# Minibinder recognition of a dinitrogenase cofactor biosynthesis domain

The target is the dinitrogenase iron-molybdenum cofactor biosynthesis domain-containing protein from *Paenibacillus*.

Target sequence: MAYKLAVGSSDGEVVDQHFGRSERFYIYEVEDTGTWSLLEVRDNVTNREEGEHHGGELARTIDLLQDCSRVLVMQIGQGAQQSLKSLGITVYSSRGTVEDALGKLIAFESKRRNRSFLDRSQAE

Starting binder: HSLSEKEIMLEKYKEFMEDMDTMLPVAEKPEYKKVFEEAFKKSETPKEVFENIKKDNPELWKQNEDEILDFKDEFMALVQ

Folding the sequences together gives this model.
């Protein structure tokens, strides 16, 4: 089953956004095969007047990403992480390139999903 | 001069944890780090580290088995 993954990045090349201050998310569609492609770019900046760096920014960012089941950012605070977790959104963090981080986490998650699925099938 | 077995263990542990930091969800990182830190503390040899992790944390081992075994094989080649 395909899923959406949001990457906090200013340029689409480096994971460089703190979740609470993210200006831009690159939305990827990830296939069951582990291949991934850029679907669209979502700007959070249209709601970021210079006087609104905090408070409602978390809720607006979460609303922007409601259809994503995974988020990759450079850093995230505990409050935001808990909010995303409560909504079933898995959070990853990296300080590397988007390509390297996505390649690693997607491959890893795919292997885990296969192992878990096979275990349930064989346990019955 | 030459690195001790424990120094080699610690160096390779740091490399492995950096890779796992990228691969693991943020919520899972603290438990993963604690499990490895405790295993290193109570183990005298590299082989004991992995035996203790598997015995004490069977679900974590199962969920991450391929990655842990790759690390073990690379690590054991360096210290053997």
């Amino acid at each position: 089953m395909a899923y959406k993954l949001a990457v906090g990045s200013s340029d689409g090349e480096v994971v460089d956004q703190h979740f609470g201050r993210s200006e831009r998310f690159y939305i990827y569609e990830v296939e069951d095969t582990g291949t991934w492609s850029l679907l669209e770019v979502r700007d959070n900046v249209t709601n970021r007047e210079e006087g609104e760096h905090h408070g409602g920014e978390l809720a607006r960012t979460i609303d922007l990403l409601q259809d994503c089941s995974r988020v990759l950012v450079m850093q995230i605070g505990q409050g935001a992480q808990q909010s995303l977790k409560s909504l079933g959104i898995t959070v990853y963090s990296s300080r590397g390139t988007v390509e390297d981080a996505l390649g690693k986490l997607i491959a890893f998650e795919s292997k885990r999903r296969n192992r878990s699925f096979l275990d349930r099938s064989q346990a019955e | 001069h030459s690195l001790s077995e424990k120094e080699i263990m610690l160096e390779k542990y740091k490399e492995f944890m950096e890779d796992m930091d990228t691969m693991l969800p943020v919520a899972e990182k603290p438990e993963y780090k604690k499990v490895f830190e405790e295993a290193f503390k109570k183990s005298e040899t590299p082989k004991e580290v992995f035996e203790n992790i598997k015995k004490d944390n069977p679900e974590l081992w199962k969920q991450n088995e391929d990655e842990i075994l790759d690390f073990k094989d690379e690590f054991m080649a360096l210290v053997q």

All structures and binding outcomes here are computational predictions, and none has been measured.

## Trial 1

The binder mutation p.Met20Ala shortens a first-helix side chain that rests against target Phe108. It is predicted to weaken binding greatly, leaving no reliable bound arrangement. Alanine probably removes hydrophobic bulk that supports either this contact or the binder's fold. The starting design remains the running best.

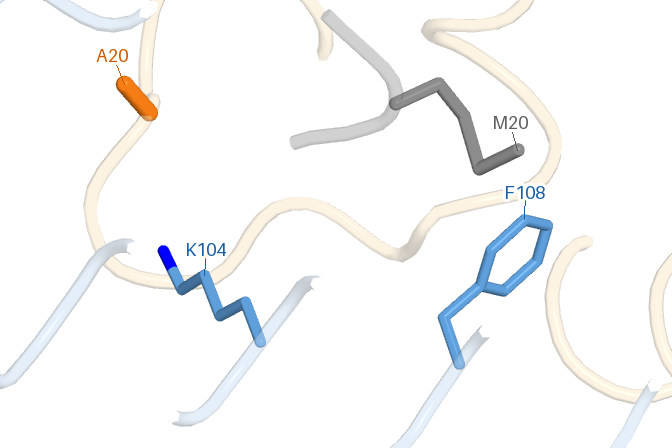
The p.Met20Ala variant overlaid on the earlier pose, with the old side chain gray, the new one orange, and target Lys104 and Phe108 blue. Dashes in these pictures mark polar contacts in a single prediction; a bond that most other predictions lack is treated as absent in the text.

## Trial 2

Next come p.Thr22Ile and p.Met23Tyr. Binder Thr22 touches target Ala101 and Lys104, while binder Met23 lies against target Lys104 and Phe108. Predicted binding diminishes sharply, and the binder cannot be placed with confidence. A rigid tyrosine may fit poorly where flexible methionine sits, though the two effects are not separated.

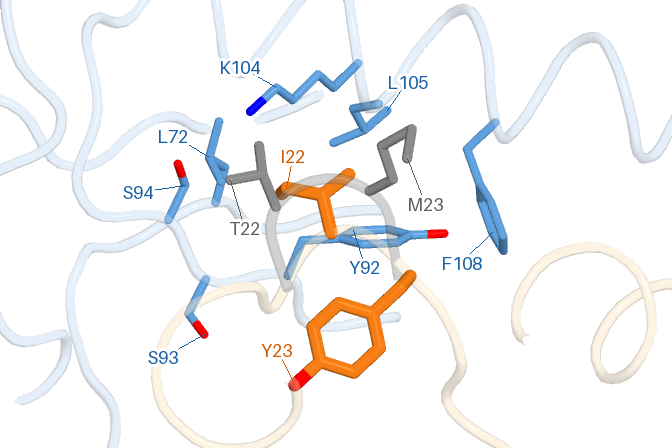
Mutations p.Thr22Ile and p.Met23Tyr, with target residues including Tyr92, Lys104 and Phe108.

## Trial 3

This trial pairs p.Val26Gly with p.Gln63Lys. Binder Val26 nestles against target Gln81, Val91, Tyr92 and Ser93, sharing a main-chain hydrogen bond with Val91. Binder Gln63 makes a backbone hydrogen bond to target Arg115. The pair is predicted to weaken binding severely. No dependable complex emerges, perhaps because glycine removes packing and loosens the backbone beside the target strand.

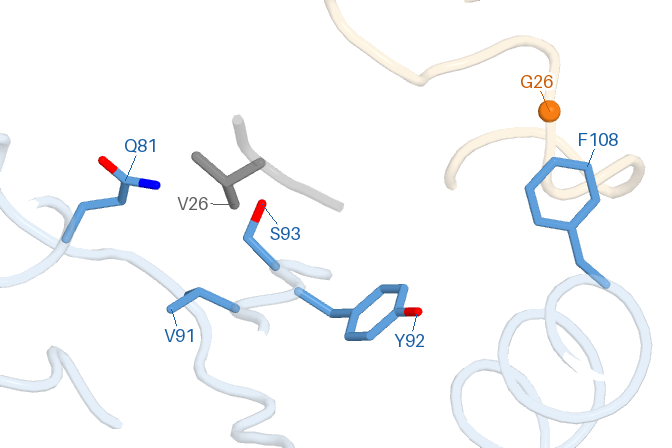
Mutation p.Val26Gly on the earlier pose, near target Gln81, Val91, Tyr92 and Ser93.

## Trial 4

With p.Pro25Ile and p.Glu67Leu, the binder replaces a loop proline touching target Thr90 and Tyr92, and a glutamate that meets target Phe108 and forms a salt bridge with target Arg115. Much weaker binding is predicted, with uncertain docking. Losing proline's backbone constraint could matter, but either mutation may be responsible.

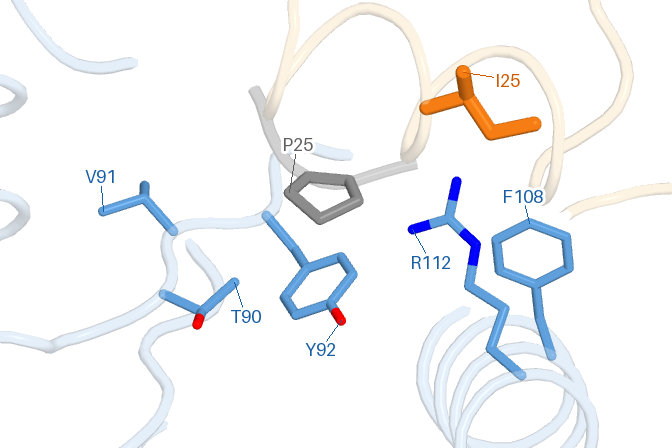
Mutation p.Pro25Ile on the earlier pose, beside target Thr90, Val91 and Tyr92.

## Trial 5

Here p.Pro25Glu, p.Val26Thr and p.Glu65Asp arrive together. Binder Pro25 and Val26 cover the target strand from Thr90 to Ser93, whereas binder Glu65 only grazes target Arg115. The combination is predicted to diminish binding greatly. Its contacts cannot be assigned reliably, but polar replacements plausibly suit the strand less well than the nonpolar originals.

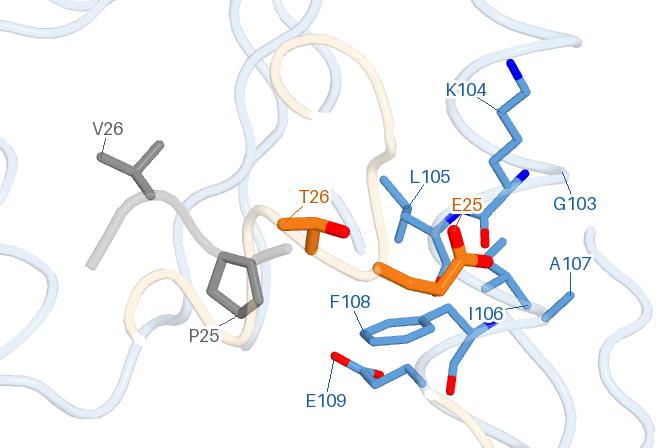
Mutations p.Val26Thr and p.Pro25Glu on the earlier pose, with target Gly103 through Glu109.

## Trial 6

The mutations are p.Lys62Glu, p.Asn64His and p.Asp70Ala. Binder Lys62 has a salt bridge with target Asp119 and a backbone hydrogen bond to target Arg115. Binder Asn64 hydrogen-bonds to target Arg112, and binder Asp70 has no stable partner.

Together they are predicted to strengthen binding, and all three enter the running best. Binder Glu62 and His64 make no lasting contact, but Ala70 settles against target Phe108 and Lys111. Binder Phe71 also reaches target Phe108, and binder Glu67 pairs with target Arg112. Removing a carboxylate may let the fifth helix approach the aromatic ring, although no mutation is tested alone.

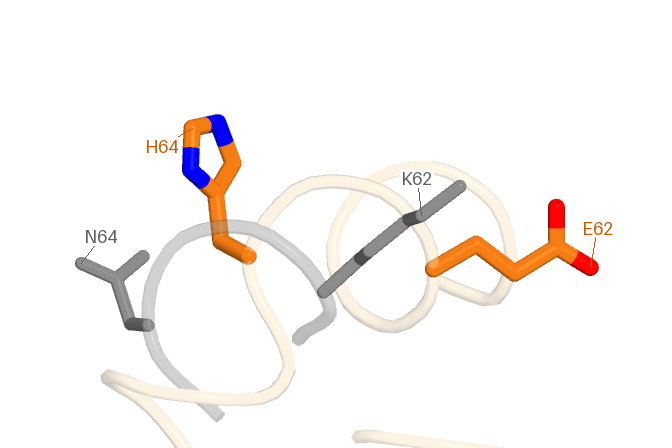
Mutations p.Lys62Glu and p.Asn64His, with the old binder overlaid on the new pose and no target residue close enough to draw.

## Trial 7

The single mutation p.Glu67Ala removes a binder side chain that touches target Phe108 and forms a salt bridge with target Arg112. It is predicted to boost binding and is carried forward.

Binder Ala67 still touches target Arg112, binder Leu69 now meets target Arg115, and binder Glu74 pairs with target Lys111. Binder Leu24 loses contact with target Phe108, and binder Asp66 loses its salt bridge to target Arg115. A small, helix-favoring residue may allow a better seating of the helix, outweighing these losses.

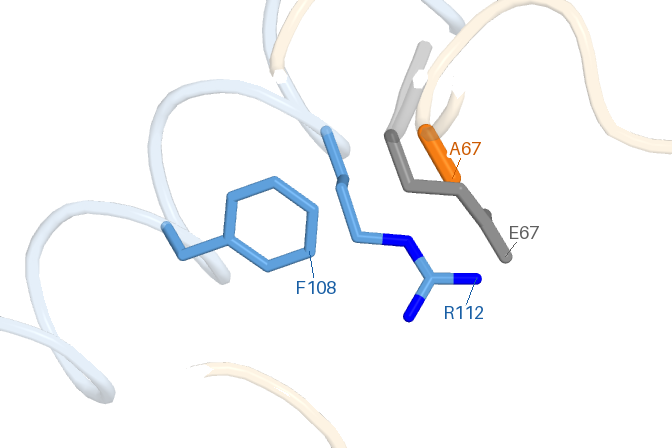
Mutation p.Glu67Ala beside target Phe108 and Arg112.

## Trial 8

In p.Asp19Gln and p.Val26Phe, the binder alters its salt-bridge partner for target Lys104 and its valine on the target strand. Modelled binding weakens drastically, and no trustworthy placement results. Lost charge pairing, crowding by phenylalanine, or both could account for this.

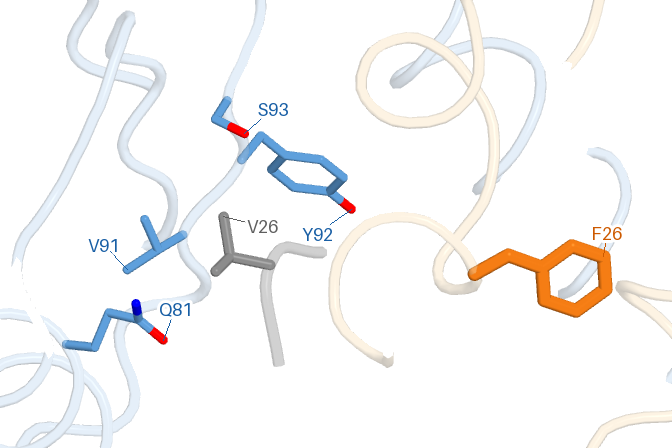
Mutation p.Val26Phe on the earlier pose, with target Gln81, Val91, Tyr92 and Ser93.

## Trial 9

This trial combines p.Glu28Arg, p.Leu69Val and p.Ala70Lys. Binder Glu28 pairs with target Arg112, Leu69 touches target Arg115, and Ala70 contacts target Phe108 and Lys111. Binding is predicted to diminish steeply. The bound geometry is uncertain, but the lysine- and arginine-rich target helix probably repels the added positive charges.

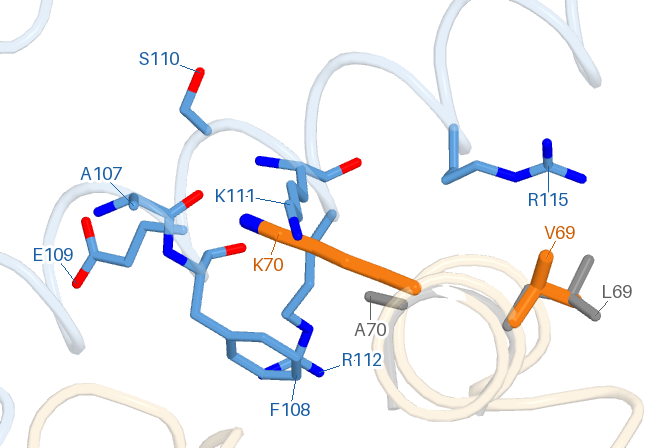
Mutations p.Ala70Lys and p.Leu69Val on the earlier pose, with target Phe108, Lys111, Arg112 and Arg115.

## Trial 10

On its own, p.Glu28Met replaces the binder glutamate paired with target Arg112. It is predicted to weaken binding greatly. Methionine finds no persistent target contact, suggesting that this position needs a negative charge and that similar length is not enough.

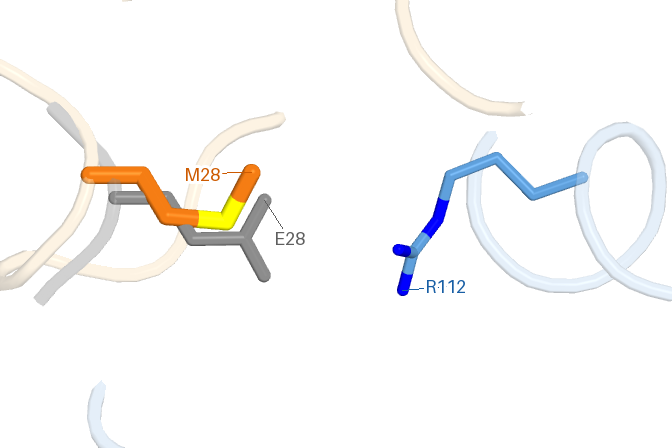
Mutation p.Glu28Met with target Arg112.

## Trial 11

The binder receives p.Pro25Met, p.Asp66Glu and p.Phe71Met. Its Pro25 lies on target Thr90 and Tyr92, its Asp66 on target Arg112 and Arg115, and its Phe71 on target Phe108. Predicted binding is far weaker, with no convincing complex. Every proline replacement has accompanied a large loss, hinting that loop rigidity matters, but always alongside other mutations.

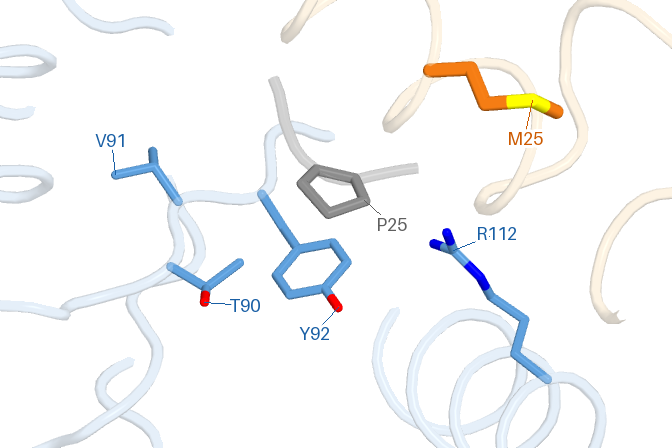
Mutation p.Pro25Met on the earlier pose, near target Thr90, Val91 and Tyr92.

## Trial 12

Mutations p.Ala27Glu and p.Glu74His change a binder alanine without a regular partner and a glutamate paired with target Lys111. They are predicted to strengthen binding, and both join the running best. Binder His74 gives up the salt bridge, while binder Glu27 packs against target Lys85 and forms a new one. This pairing may be worth more than the old, though the mutations are not tested separately.

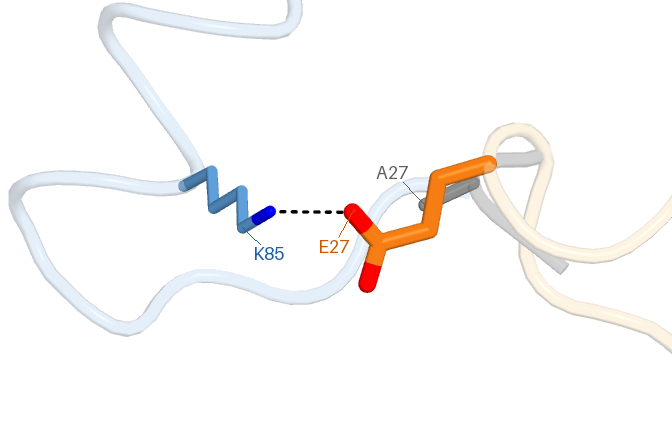
Mutation p.Ala27Glu with target Lys85.

## Trial 13

Next are p.Asp21Glu, p.Thr22Ile and p.Glu28Met. Binder Asp21 brushes target Ser93, Thr22 touches target Ala101 and Lys104, and Glu28 pairs with target Arg112. The set is predicted to diminish binding sharply. Binder Glu21 and Ile22 keep their predecessors' contacts, and binder Ala70 gains one with target Arg112. The salt bridge from position 28 disappears, a likely cost given trial 10.

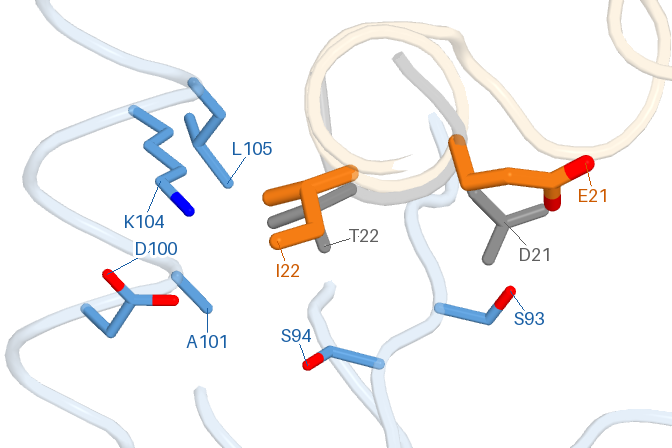
Mutations p.Thr22Ile and p.Asp21Glu near target Ser93, Ala101 and Lys104.

## Trial 14

The mutation p.Leu69Met exchanges the binder side chain lying along target Arg115. Predicted binding is essentially unchanged, so the running best keeps leucine. Methionine preserves the contact, and binder Leu24 regains target Phe108. Either nonpolar residue seems able to pack against the arginine.

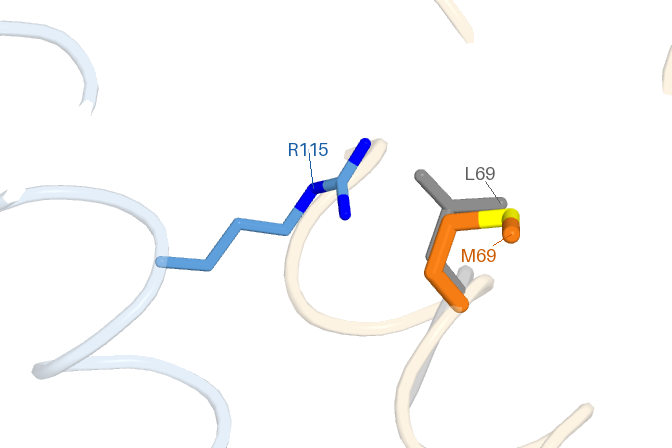
Mutation p.Leu69Met beside target Arg115.

## Trial 15

Here p.Thr22Ile and p.Glu28Met recur as a pair, changing the binder threonine on target Ala101 and Lys104 and the glutamate paired with target Arg112. They are predicted to weaken binding. Isoleucine retains the packing, but methionine again lacks a partner. The milder loss than in trial 13 suggests that p.Asp21Glu adds a penalty there, which the contacts do not explain.

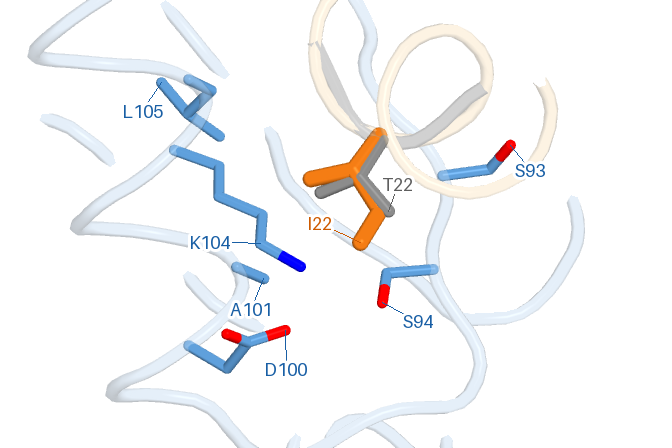
Mutation p.Thr22Ile near target Ala101, Lys104 and Leu105.

## Trial 16

With p.Tyr32Phe, a binder residue lacking sustained target contact loses its hydroxyl. Binding is predicted to stay about level, and the mutation is not kept. Phenylalanine also stays off the target, so the hydroxyl appears unimportant for recognition.

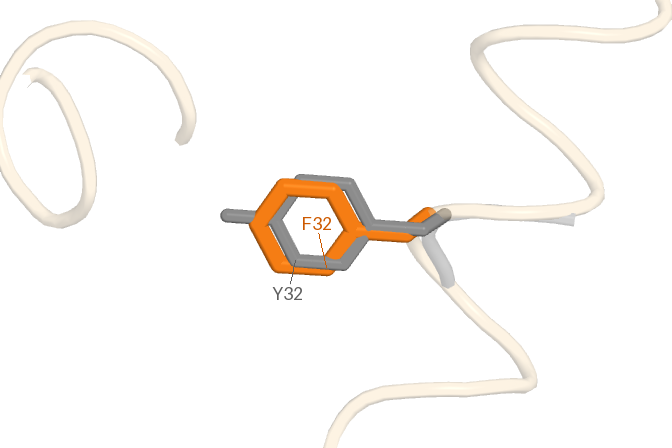
Mutation p.Tyr32Phe, with no target residue close enough to draw.

## Trial 17

This trial joins p.Thr22Ile, p.Lys54Arg and p.Ala77Glu. Of the original binder residues, only Thr22 consistently touches the target, at Ala101 and Lys104. Predicted binding hardly moves, and the running best stands.

Binder Ile22 keeps that packing, Arg54 remains unengaged, and Glu77 forms a salt bridge with target Lys111. Target Arg112 gains a salt bridge from binder Asp66 and packing from binder Ala70. Isoleucine thus seems tolerable, and extra salt bridges need not bring a net gain.

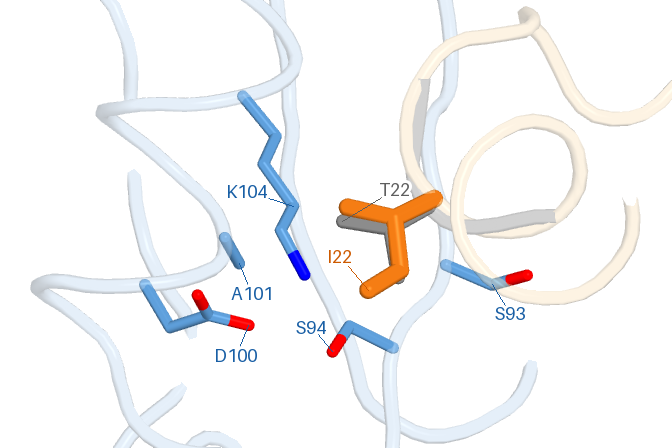
Mutation p.Thr22Ile with target Asp100, Ala101 and Lys104.

## Trial 18

Mutations p.Met23Gln and p.Glu28Asn replace the binder methionine on target Lys104 and Phe108 and the glutamate paired with target Arg112. They are predicted to diminish binding. Binder Gln23 retains the packing and hydrogen-bonds to the backbone of target Lys104, while binder Ala70 reaches target Arg112. Binder Asn28 has no stable partner, and its missing charge plausibly outweighs those additions.

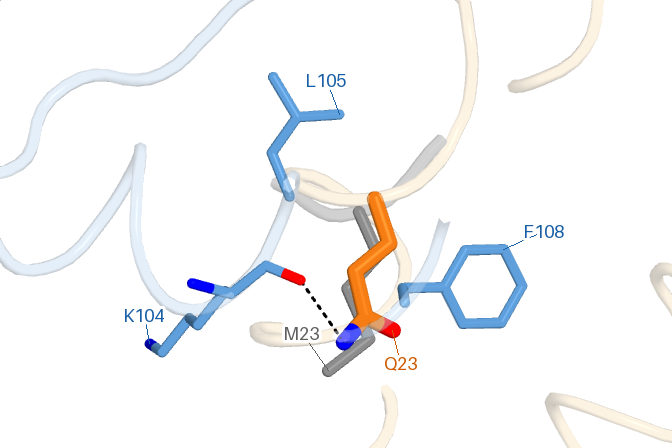
Mutation p.Met23Gln with target Lys104, Leu105 and Phe108.

## The resulting design and what the predictions favor

The overall best comes from trial 12 and carries p.Ala27Glu, p.Lys62Glu, p.Asn64His, p.Glu67Ala, p.Asp70Ala and p.Glu74His. It is predicted to bind far more strongly than the starting design, through a confidently modelled interface.

Final binder: HSLSEKEIMLEKYKEFMEDMDTMLPVEEKPEYKKVFEEAFKKSETPKEVFENIKKDNPELWEQHEDAILAFKDHFMALVQ

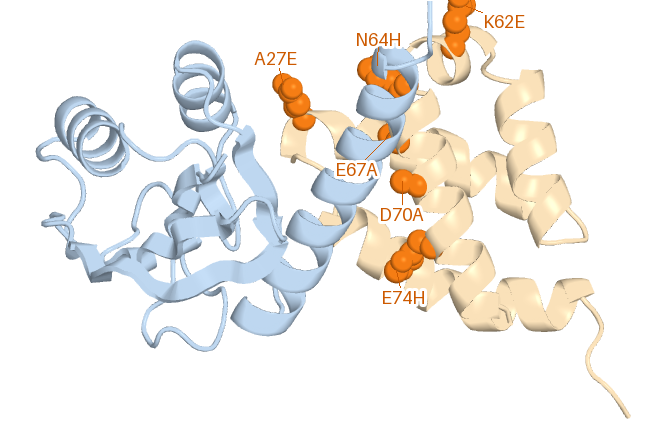
The whole final complex, with the target pale blue, the binder pale orange and side chains that differ from the start as orange spheres.

The predictions favor nonpolar cover for target Phe108, supplied by binder Met23, Ala70 and Phe71. Small side chains appear to suit binder positions 67 and 70, with direct evidence only for 67, while position 69 accepts leucine or methionine. Along the target strand from Thr90 to Ser93, the favored designs keep binder Pro25, Val26 and the hydrogen-bonding Lys29.

Around this packing, the predictions favor acidic residues facing the target's positive charges. Binder Glu28 opposite target Arg112 is the best-supported case, joined by binder Asp19, Glu27 and Asp73 opposite target Lys104, Lys85 and Arg115, respectively.

The clearest changes to avoid are neutralizing binder Glu28 and trimming binder Met20 to alanine. Combined mutations also argue, less directly, against replacing binder Pro25 or Val26 and against placing positive charge opposite the target's basic helix.